User: The target is acylphosphatase from Lactobacillales.

Target sequence: MRKKLVFHGKLSEGGVKYVAQRYAMQFHLTGVSSRGPEGTVVAEVQGNEDAIDQFKKKMAAGNQFFSVDKIDEETIPEIDEKMFRIG

Starting minibinder sequence: MSAKELKERLQEISDAVFNYLFRLKDDAEDRGDEEAVKKVKAIIKAMRKIFRALRKEIEKLEEEEEQ

Folding the sequences together gives this model.
Amino acid sequence: MRKKLVFHGKLSEGGVKYVAQRYAMQFHLTGVSSRGPEGTVVAEVQGNEDAIDQFKKKMAAGNQFFSVDKIDEETIPEIDEKMFRIG
Amino acid sequence: MSAKELKERLQEISDAVFNYLFRLKDDAEDRGDEEAVKKVKAIIKAMRKIFRALRKEIEKLEEEEEQ
Repeated sequence: MRKKLVFHGKLSEGGVKYVAQRYAMQFHLTGVSSRGPEGTVVAEVQGNEDAIDQFKKKMAAGNQFFSVDKIDEETIPEIDEKMFRIG
Repeated sequence: MSAKELKERLQEISDAVFNYLFRLKDDAEDRGDEEAVKKVKAIIKAMRKIFRALRKEIEKLEEEEEQ
């Protein structure tokens, strides 16, 4: 399955898209991370549903340089891809 | 260039810089080079201060342009 996730919170620090890539790789997800409108970070993640849930939990936990207040999600069509890229 | 455009450009530069620095740290960790990890972590901390200061100044300029 593939989901579009829109992260809201304190996300302006550089490196958040890379952290998303590292977590996605940890859970064997493909997709892309990018900057969205109004200070959001957008991640499209594709793979196992449990892996997507683990990815959401890791991002929601935040760390010392970003925090997540809310995640909007939408199921979207799968695509043929082999990696998680930074957009 | 407007302050809004400068802020967008700063975001792009910051993302590229920290993507690179985090990769360097991860590569050093993967090869077990503990001294390189410490050095890259210190560089990340210093660069974080610089980019935060730049963002603060651009946001002040943005506020002035909106008034």

Expert: All structures and binding outcomes here are computed predictions, not measurements.

User: The first variant puts arginine in place of the binder's Gln11 and leucine in place of Arg55. Both original residues hydrogen-bond to the backbone of target Ser12, and Gln11 also rests against target Arg35. What happens?

Expert: Predicted affinity is much lower, and no reliable binding arrangement emerges. Leucine's side chain cannot hydrogen-bond, and the new arginine may repel target Arg35, so either could be responsible. The starting design remains the template, the best design so far, on which each variant is built and against which it is judged.

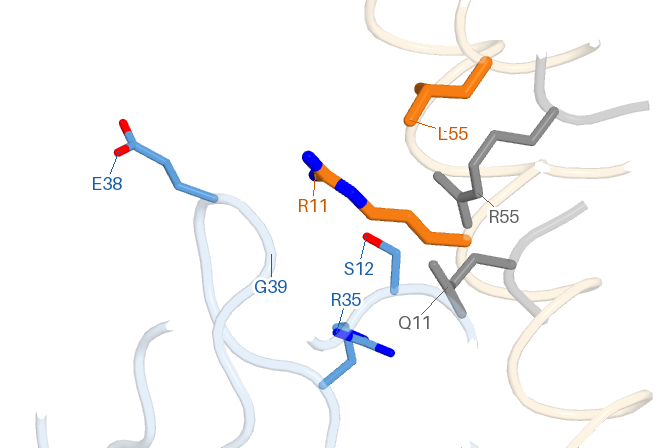
Arg11 and Leu55 near target Ser12 and Arg35, with old side chains gray, new ones orange and target residues blue. Only one of the repeated predictions is pictured each time, with dashes for its possible hydrogen bonds; the text follows the consensus of the predictions, so the two can differ.

User: What about alanine in place of Phe22 and tyrosine in place of Asp26? Phe22 contacts target Gly15, Tyr18, Val19 and Phe65, while Asp26 hydrogen-bonds to target Tyr18 and forms a salt bridge with Arg22.

Expert: The calculation disfavors this pair. The binder shifts, with Ala22 touching only target Tyr18, and Tyr26 lying against target Tyr18 and Arg22. In this setting, the new ring apparently fails to make up for the lost packing and polar contacts.

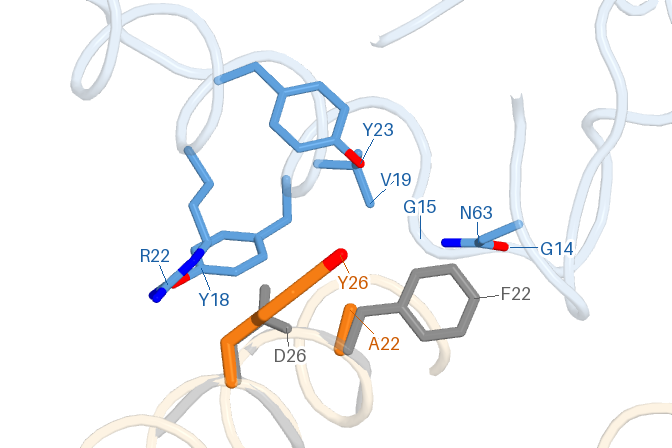
Ala22 and Tyr26 near target Tyr18, Val19 and Arg22, with the old binder overlaid.

User: Take alanine in place of Ser14, isoleucine in place of Phe18, asparagine in place of Asp26 and glutamine in place of Arg55. Ser14 and Phe18 contact target Gly14, Asp26 meets target Tyr18 and Arg22, and Arg55 bonds to target Ser12.

Expert: This is expected to be a far weaker binder, with no dependable placement. Losing a salt bridge alongside contacts to the target's loop may be too much, though the individual effects cannot be separated.

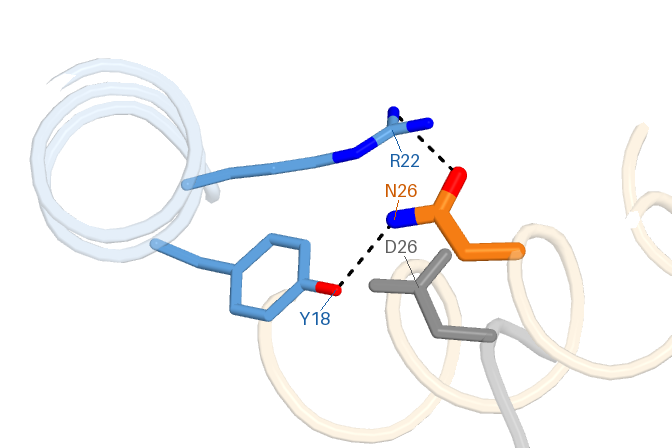
Asparagine in place of Asp26, beside target Tyr18 and Arg22.

User: And aspartate in place of Asn19, with alanine in place of Phe22? Asn19 touches target Tyr18, and Phe22 covers target Gly15, Tyr18, Val19 and Phe65.

Expert: Predicted affinity is far lower, and the binder's position is uncertain. Removing the ring plausibly leaves a hydrophobic patch uncovered, but this variant does not reveal what aspartate contributes.

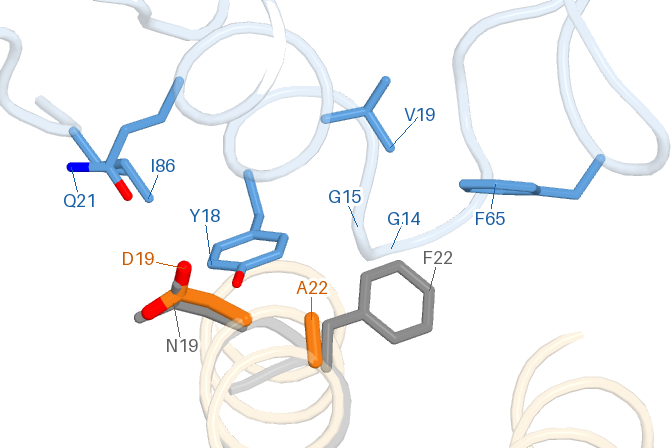
Asp19 and Ala22 overlaid on the template's pose, near target Gly15, Tyr18 and Phe65.

User: How about isoleucine in place of Ser14 and aspartate in place of Asn19? Ser14 hydrogen-bonds to the backbone of target Gly14, and Asn19 leans on target Tyr18.

Expert: This variant is favored by the calculation and becomes the template. Ile14 only grazes target Ser12 and Glu13. Asp19 sits against target Lys17 and Tyr18, hydrogen-bonding to the latter's backbone. These residues lie in the first turn of a helix, where exposed backbone NH groups suit a carboxylate. That may explain the gain, although isoleucine could contribute.

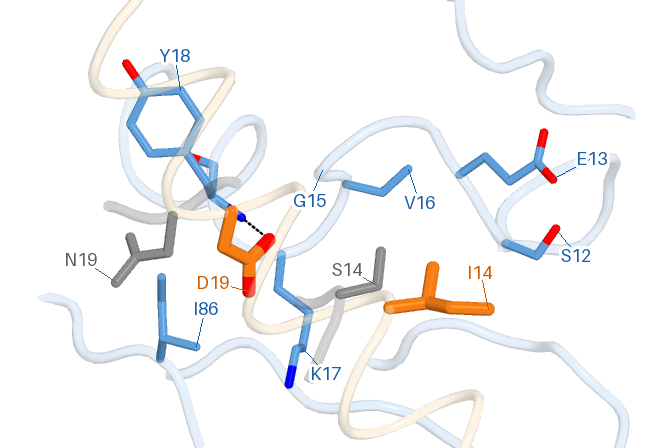
Ile14 and Asp19 with target Ser12, Glu13, Lys17 and Tyr18.

User: Consider lysine in place of Gln11, glutamine in place of Asp15, glutamate in place of Asp19 and histidine in place of Arg23. On the target, the old residues respectively contact Ser12 and Arg35, Lys17 and Arg35, Lys17 and Tyr18, and Tyr18 and Gln21.

Expert: The calculation strongly disfavors it and gives no trustworthy complex. Adding a positive charge and removing a negative one near target Arg35 probably hurts, and glutamate may be too long for the aspartate's site.

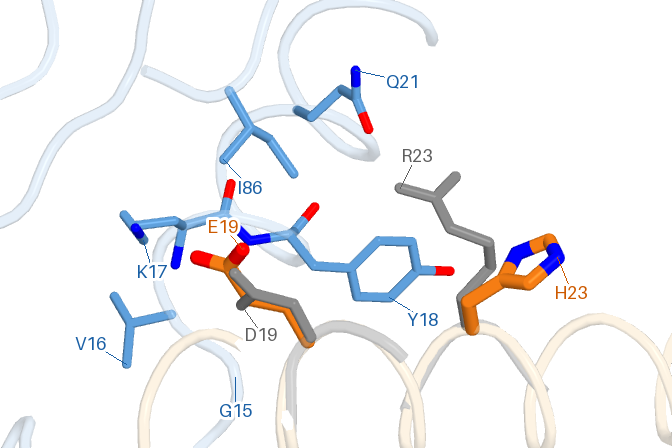
Glu19 and His23 overlaid on the template's pose, near target Lys17, Tyr18 and Gln21.

User: Suppose there is tyrosine in place of Asp15, methionine in place of Asp19, tryptophan in place of Phe22 and glutamate in place of Asp30. Asp15 and Asp30 pair with target Arg35 and Arg22, respectively. Asp19 bonds to target Tyr18, and Phe22 touches target Gly14, Gly15, Tyr18 and Phe65.

Expert: A much weaker binder is expected, without a well-defined pose. The larger side chains may crowd the interface while giving up the polar contacts of Asp15 and Asp19.

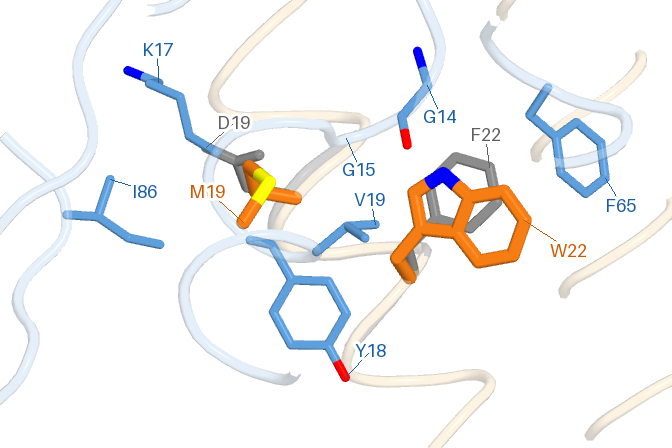
Met19 and Trp22 overlaid on the template's pose, near target Lys17, Tyr18 and Phe65.

User: What does methionine in place of Asp19 do alone? The aspartate touches target Lys17 and bonds to target Tyr18's backbone.

Expert: Predicted affinity is much lower. The binder docks differently, with Met19 against target Gly15, Val19, Phe65 and Phe66. Hydrophobic contact seems a poor replacement for a short polar side chain that holds the binder in register.

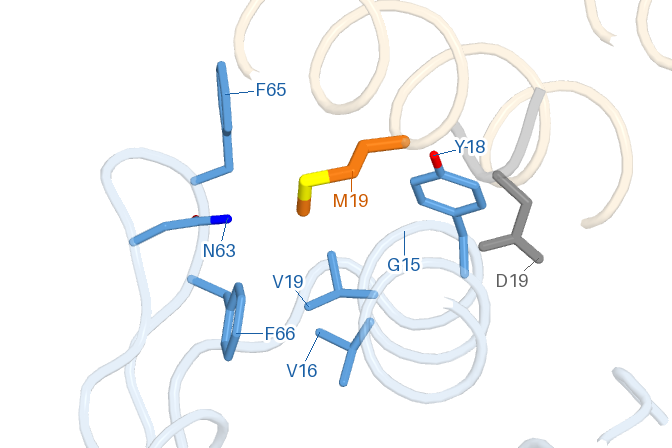
Methionine in place of Asp19, among target Gly15, Val19, Phe65 and Phe66.

User: And asparagine in place of Lys45, which has no consistent target contact?

Expert: Predicted affinity is essentially unchanged, so the template keeps lysine. Asn45, on the binder's second helix, merely brushes target Phe65, probably too lightly to matter.

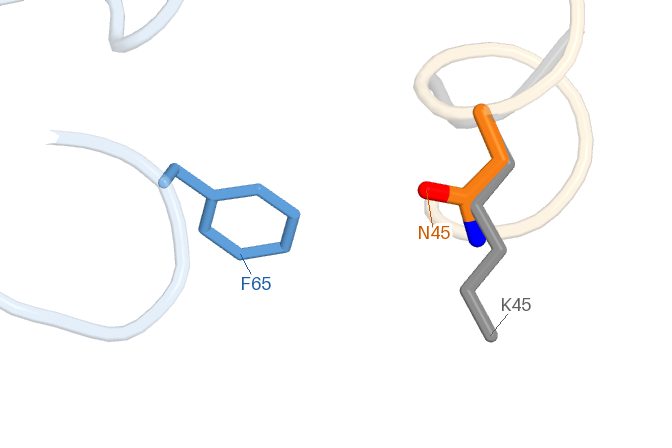
Asparagine in place of Lys45, near target Phe65.

User: What about methionine in place of the binder's Phe18, which now rests on target Glu13?

Expert: This is expected to be a stronger binder, and Met18 joins the template. It lies against target Gly14. Meanwhile Ile14 settles onto target Glu13, and Arg55 trades a salt bridge with that glutamate for a hydrogen bond to target Ser12's backbone. A flexible side chain may follow this glycine-containing loop better than a rigid ring.

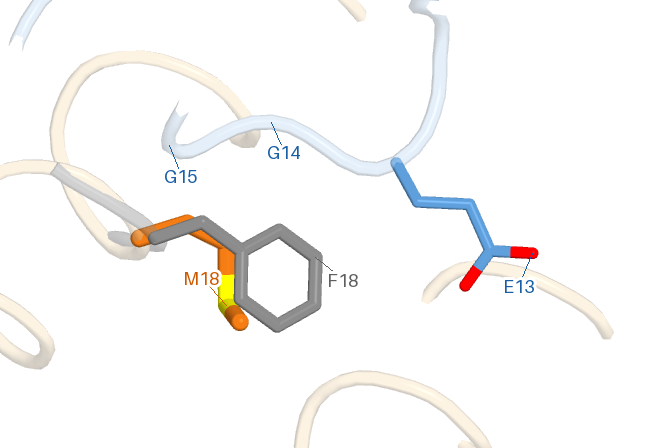
Methionine in place of Phe18, beside target Glu13, Gly14 and Gly15.

User: Now take alanine in place of Phe22, tyrosine in place of Asp26, glutamine in place of Lys41 and alanine in place of Glu66. Phe22 contacts target Gly15, Tyr18, Val19 and Phe65, and Asp26 bonds to target Tyr18 and Arg22. The others make no lasting contact.

Expert: Predicted affinity is higher, and all four substitutions enter the template. Tyr26 nestles among target Tyr18, Val19, Arg22 and Phe65 and hydrogen-bonds to target Asn63. Ala22 touches target Tyr18 and Phe65, Gln41 hydrogen-bonds to target Gln64, and Ala66 stays unengaged. Asp19 also gains bonds to the backbone of target Gly15 and Lys17.

Alanine may make room for tyrosine to take over the hydrophobic patch. The same pair is disfavored in the starting design, so its effect appears to depend on the inherited or accompanying substitutions.

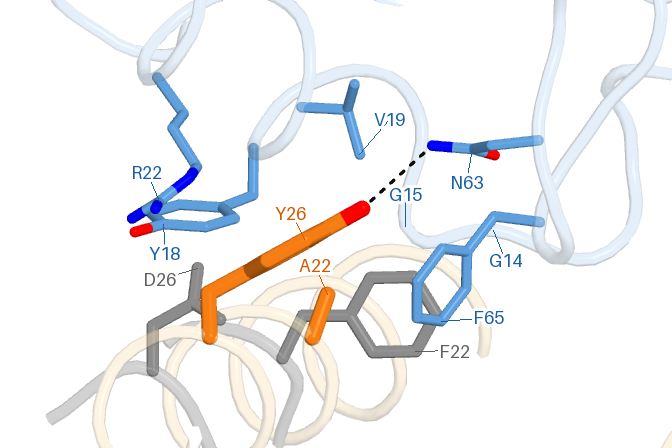
Ala22 and Tyr26 with target Tyr18, Val19, Arg22, Asn63 and Phe65.

User: How does phenylalanine in place of Arg23 fare? The arginine lies against target Tyr18.

Expert: The calculation has no clear preference, and arginine stays. Phe23 contacts the same tyrosine, suggesting that either side chain offers adequate packing surface.

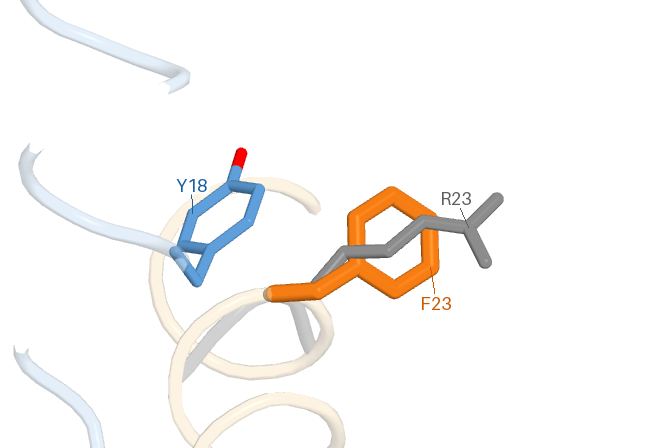
Phenylalanine in place of Arg23, beside target Tyr18.

User: What about arginine in place of Ile14 and glutamine in place of Asp15? Ile14 touches target Glu13, while Asp15 touches target Lys17 and forms a salt bridge with Arg35.

Expert: This variant is heavily disfavored by the calculation, which cannot place it reliably. Both substitutions make the binder more positive near target Lys17 and Arg35, and glutamine cannot keep the salt bridge, so charge is a plausible cause.

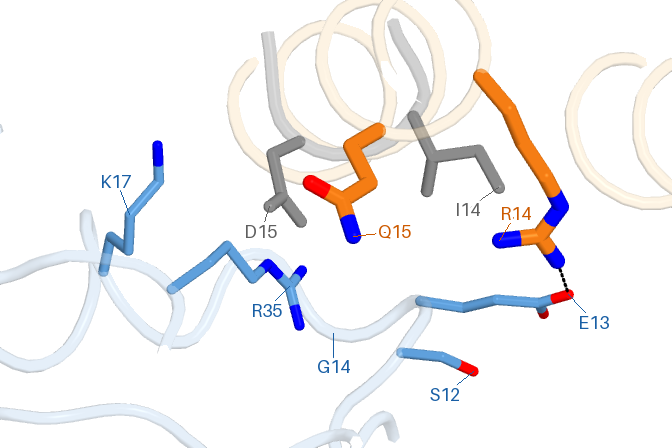
Arg14 and Gln15 with target Glu13, Lys17 and Arg35.

User: Consider alanine in place of Asp19, threonine in place of Arg23, proline in place of Asp27 and tyrosine in place of Arg55. Asp19 bonds to the target backbone at Gly15, Lys17 and Tyr18. Arg23 and, faintly, Asp27 touch target Tyr18, and Arg55 bonds to target Ser12.

Expert: Predicted affinity is far lower, with no convincing bound structure. Alanine cannot make the aspartate's hydrogen bonds, and proline may distort the binder's first helix, but neither effect is isolated.

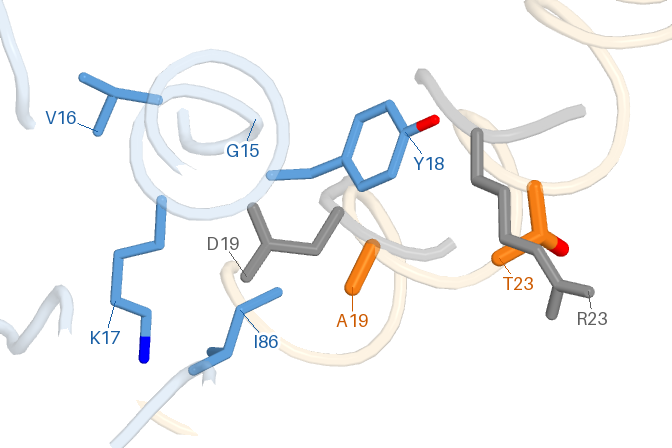
Ala19 and Thr23 overlaid on the template's pose, near target Gly15, Lys17 and Tyr18.

User: And arginine in place of Met18, with histidine in place of Asp19? Met18 touches target Gly14 and Phe65, and Asp19 makes those same backbone bonds.

Expert: The pair is expected to give a much weaker binder, whose contacts cannot be assigned. Histidine probably cannot stand in for the carboxylate, while arginine brings charge to a largely nonpolar contact.

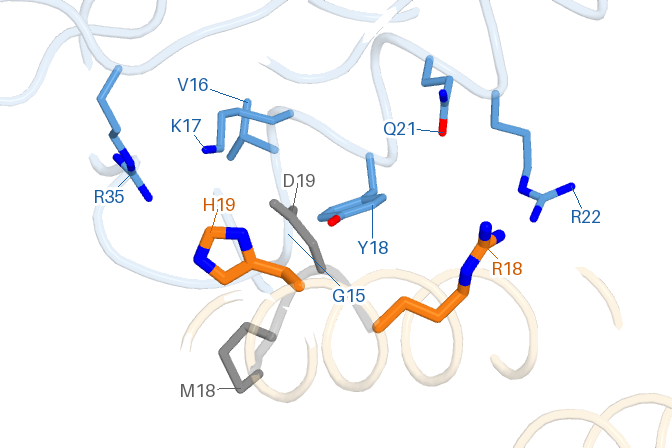
Arg18 and His19 with target Gly15, Lys17 and Tyr18.

User: Take leucine in place of Ala22, histidine in place of Arg23, glutamate in place of Tyr26 and lysine in place of Arg52. Ala22, Arg23 and Tyr26 all touch target Tyr18, with Tyr26 also reaching target Val19, Arg22, Asn63 and Phe65. Arg52 pairs with target Glu13.

Expert: The calculation disfavors this by a wide margin. Leu22 contacts target Gly15, Tyr18 and Phe65, and His23 stays on target Tyr18. Glu26 bonds to target Tyr18 and Arg22 but misses Val19, Asn63 and Phe65, while Lys52 loses hold of target Glu13. The lost ring and the broken Arg52 salt bridge may both contribute.

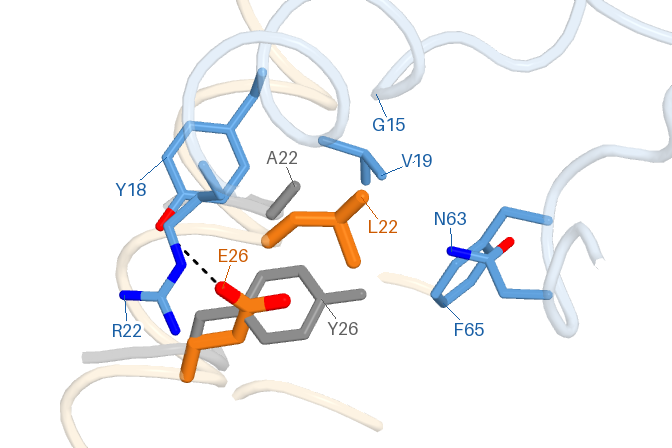
Leu22 and Glu26 with target Tyr18, Arg22, Asn63 and Phe65.

User: What about glutamine in place of Asp19 and alanine in place of Arg31? Asp19 bonds to target Gly15, Lys17 and Tyr18, whereas Arg31 has no regular target partner.

Expert: Predicted affinity is much lower. Gln19 touches target Tyr18 and Ile86 but makes none of the backbone bonds, and Ala31 stays off the interface. Position 19 is the likelier cause, since glutamine is longer and uncharged.

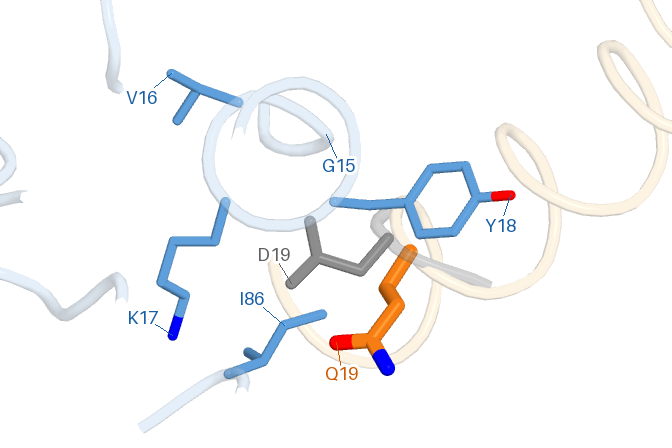
Glutamine in place of Asp19, near target Lys17, Tyr18 and Ile86.

User: What happens with aspartate in place of Tyr26 alone? The tyrosine contacts target Tyr18, Val19, Arg22, Asn63 and Phe65.

Expert: This reversion is expected to be a weaker binder. Asp26 recovers its hydrogen bond to target Tyr18 and salt bridge with target Arg22, but reaches none of the others. Asp19 also loses target Lys17, and the binder's Lys25 no longer rests on target Gln64. With Ala22 present, spanning the patch seems more valuable than the charge pair.

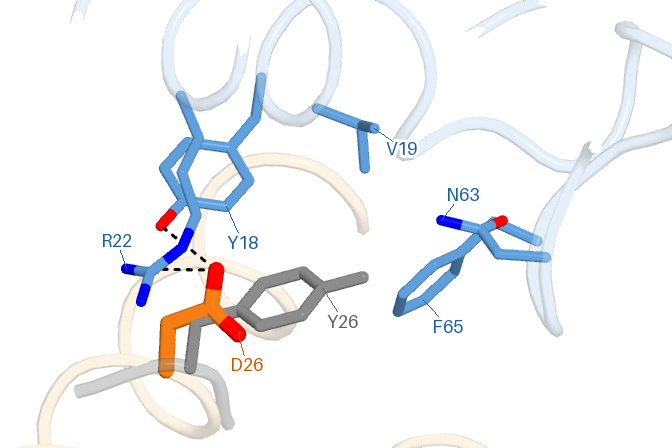
Aspartate in place of Tyr26, with target Tyr18, Arg22, Asn63 and Phe65.

User: And lysine in place of Glu34, which makes no persistent target contact?

Expert: Predicted affinity is about the same, and the template is retained. Lys34 is also away from the target, which probably explains why reversing the charge matters little.

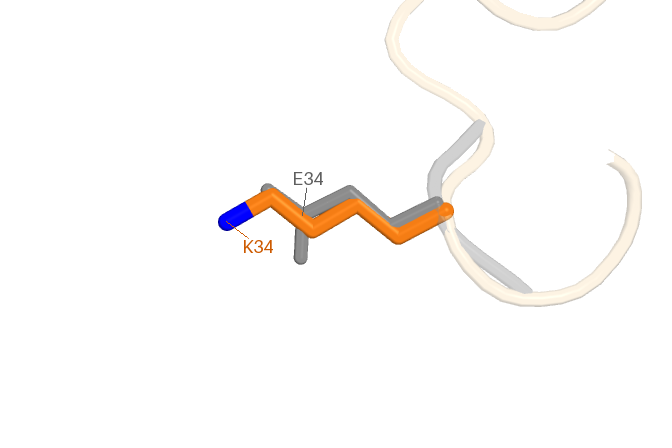
Lysine in place of Glu34, with no target residue close enough to draw.

User: Which design comes out best overall?

Expert: The current template, whose predicted affinity is far higher than the starting design's and whose interface is confidently modelled. It carries Ile14, Met18, Asp19, Ala22, Tyr26, Gln41 and Ala66.

Final sequence: MSAKELKERLQEIIDAVMDYLARLKYDAEDRGDEEAVKKVQAIIKAMRKIFRALRKEIEKLEEEEAQ

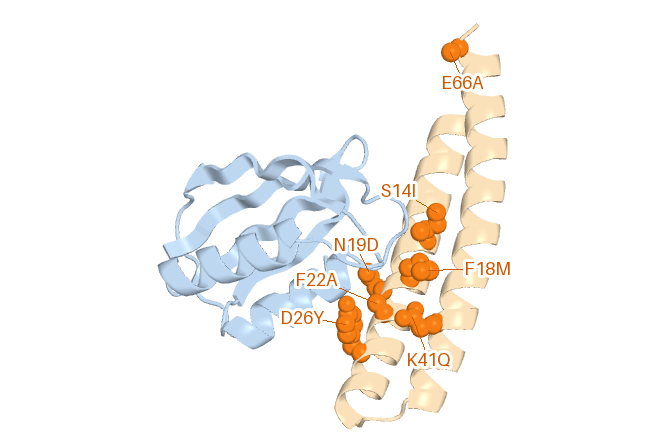
The whole final complex, with the target pale blue, the binder pale orange and side chains that differ from the start as orange spheres.

User: What does this target want from a binder?

Expert: The predictions favor a short carboxylate at binder position 19, accepting backbone hydrogen bonds from target Gly15, Lys17 and Tyr18 where a helix begins. They favor flexible methionine over phenylalanine at position 18, against target Gly14. With small Ala22 nearby, they favor tyrosine at position 26, its ring covering target Tyr18, Val19 and Phe65 and its hydroxyl reaching Asn63. Single substitutions support the choices at 18, 19 and 26.

Around this core, the preferred design matches charges: Asp15 with target Arg35, Asp30 with target Arg22, and Arg48 and Arg52 with target Glu13. Gln11 and Arg55 hydrogen-bond to target Ser12's backbone, and Lys25 and Gln41 to target Gln64. The individual value of these contacts is less certain. Binder positions 23, 34 and 45 tolerate the single substitutions tried.

The predictions argue against replacing Asp19, putting an acid at position 26 once Ala22 is present, or making the binder more positive near target Lys17 and Arg35. They favor shrinking Phe22 only in the design that also supplies Tyr26, Asp19 and Met18, so these neighboring positions are best chosen together.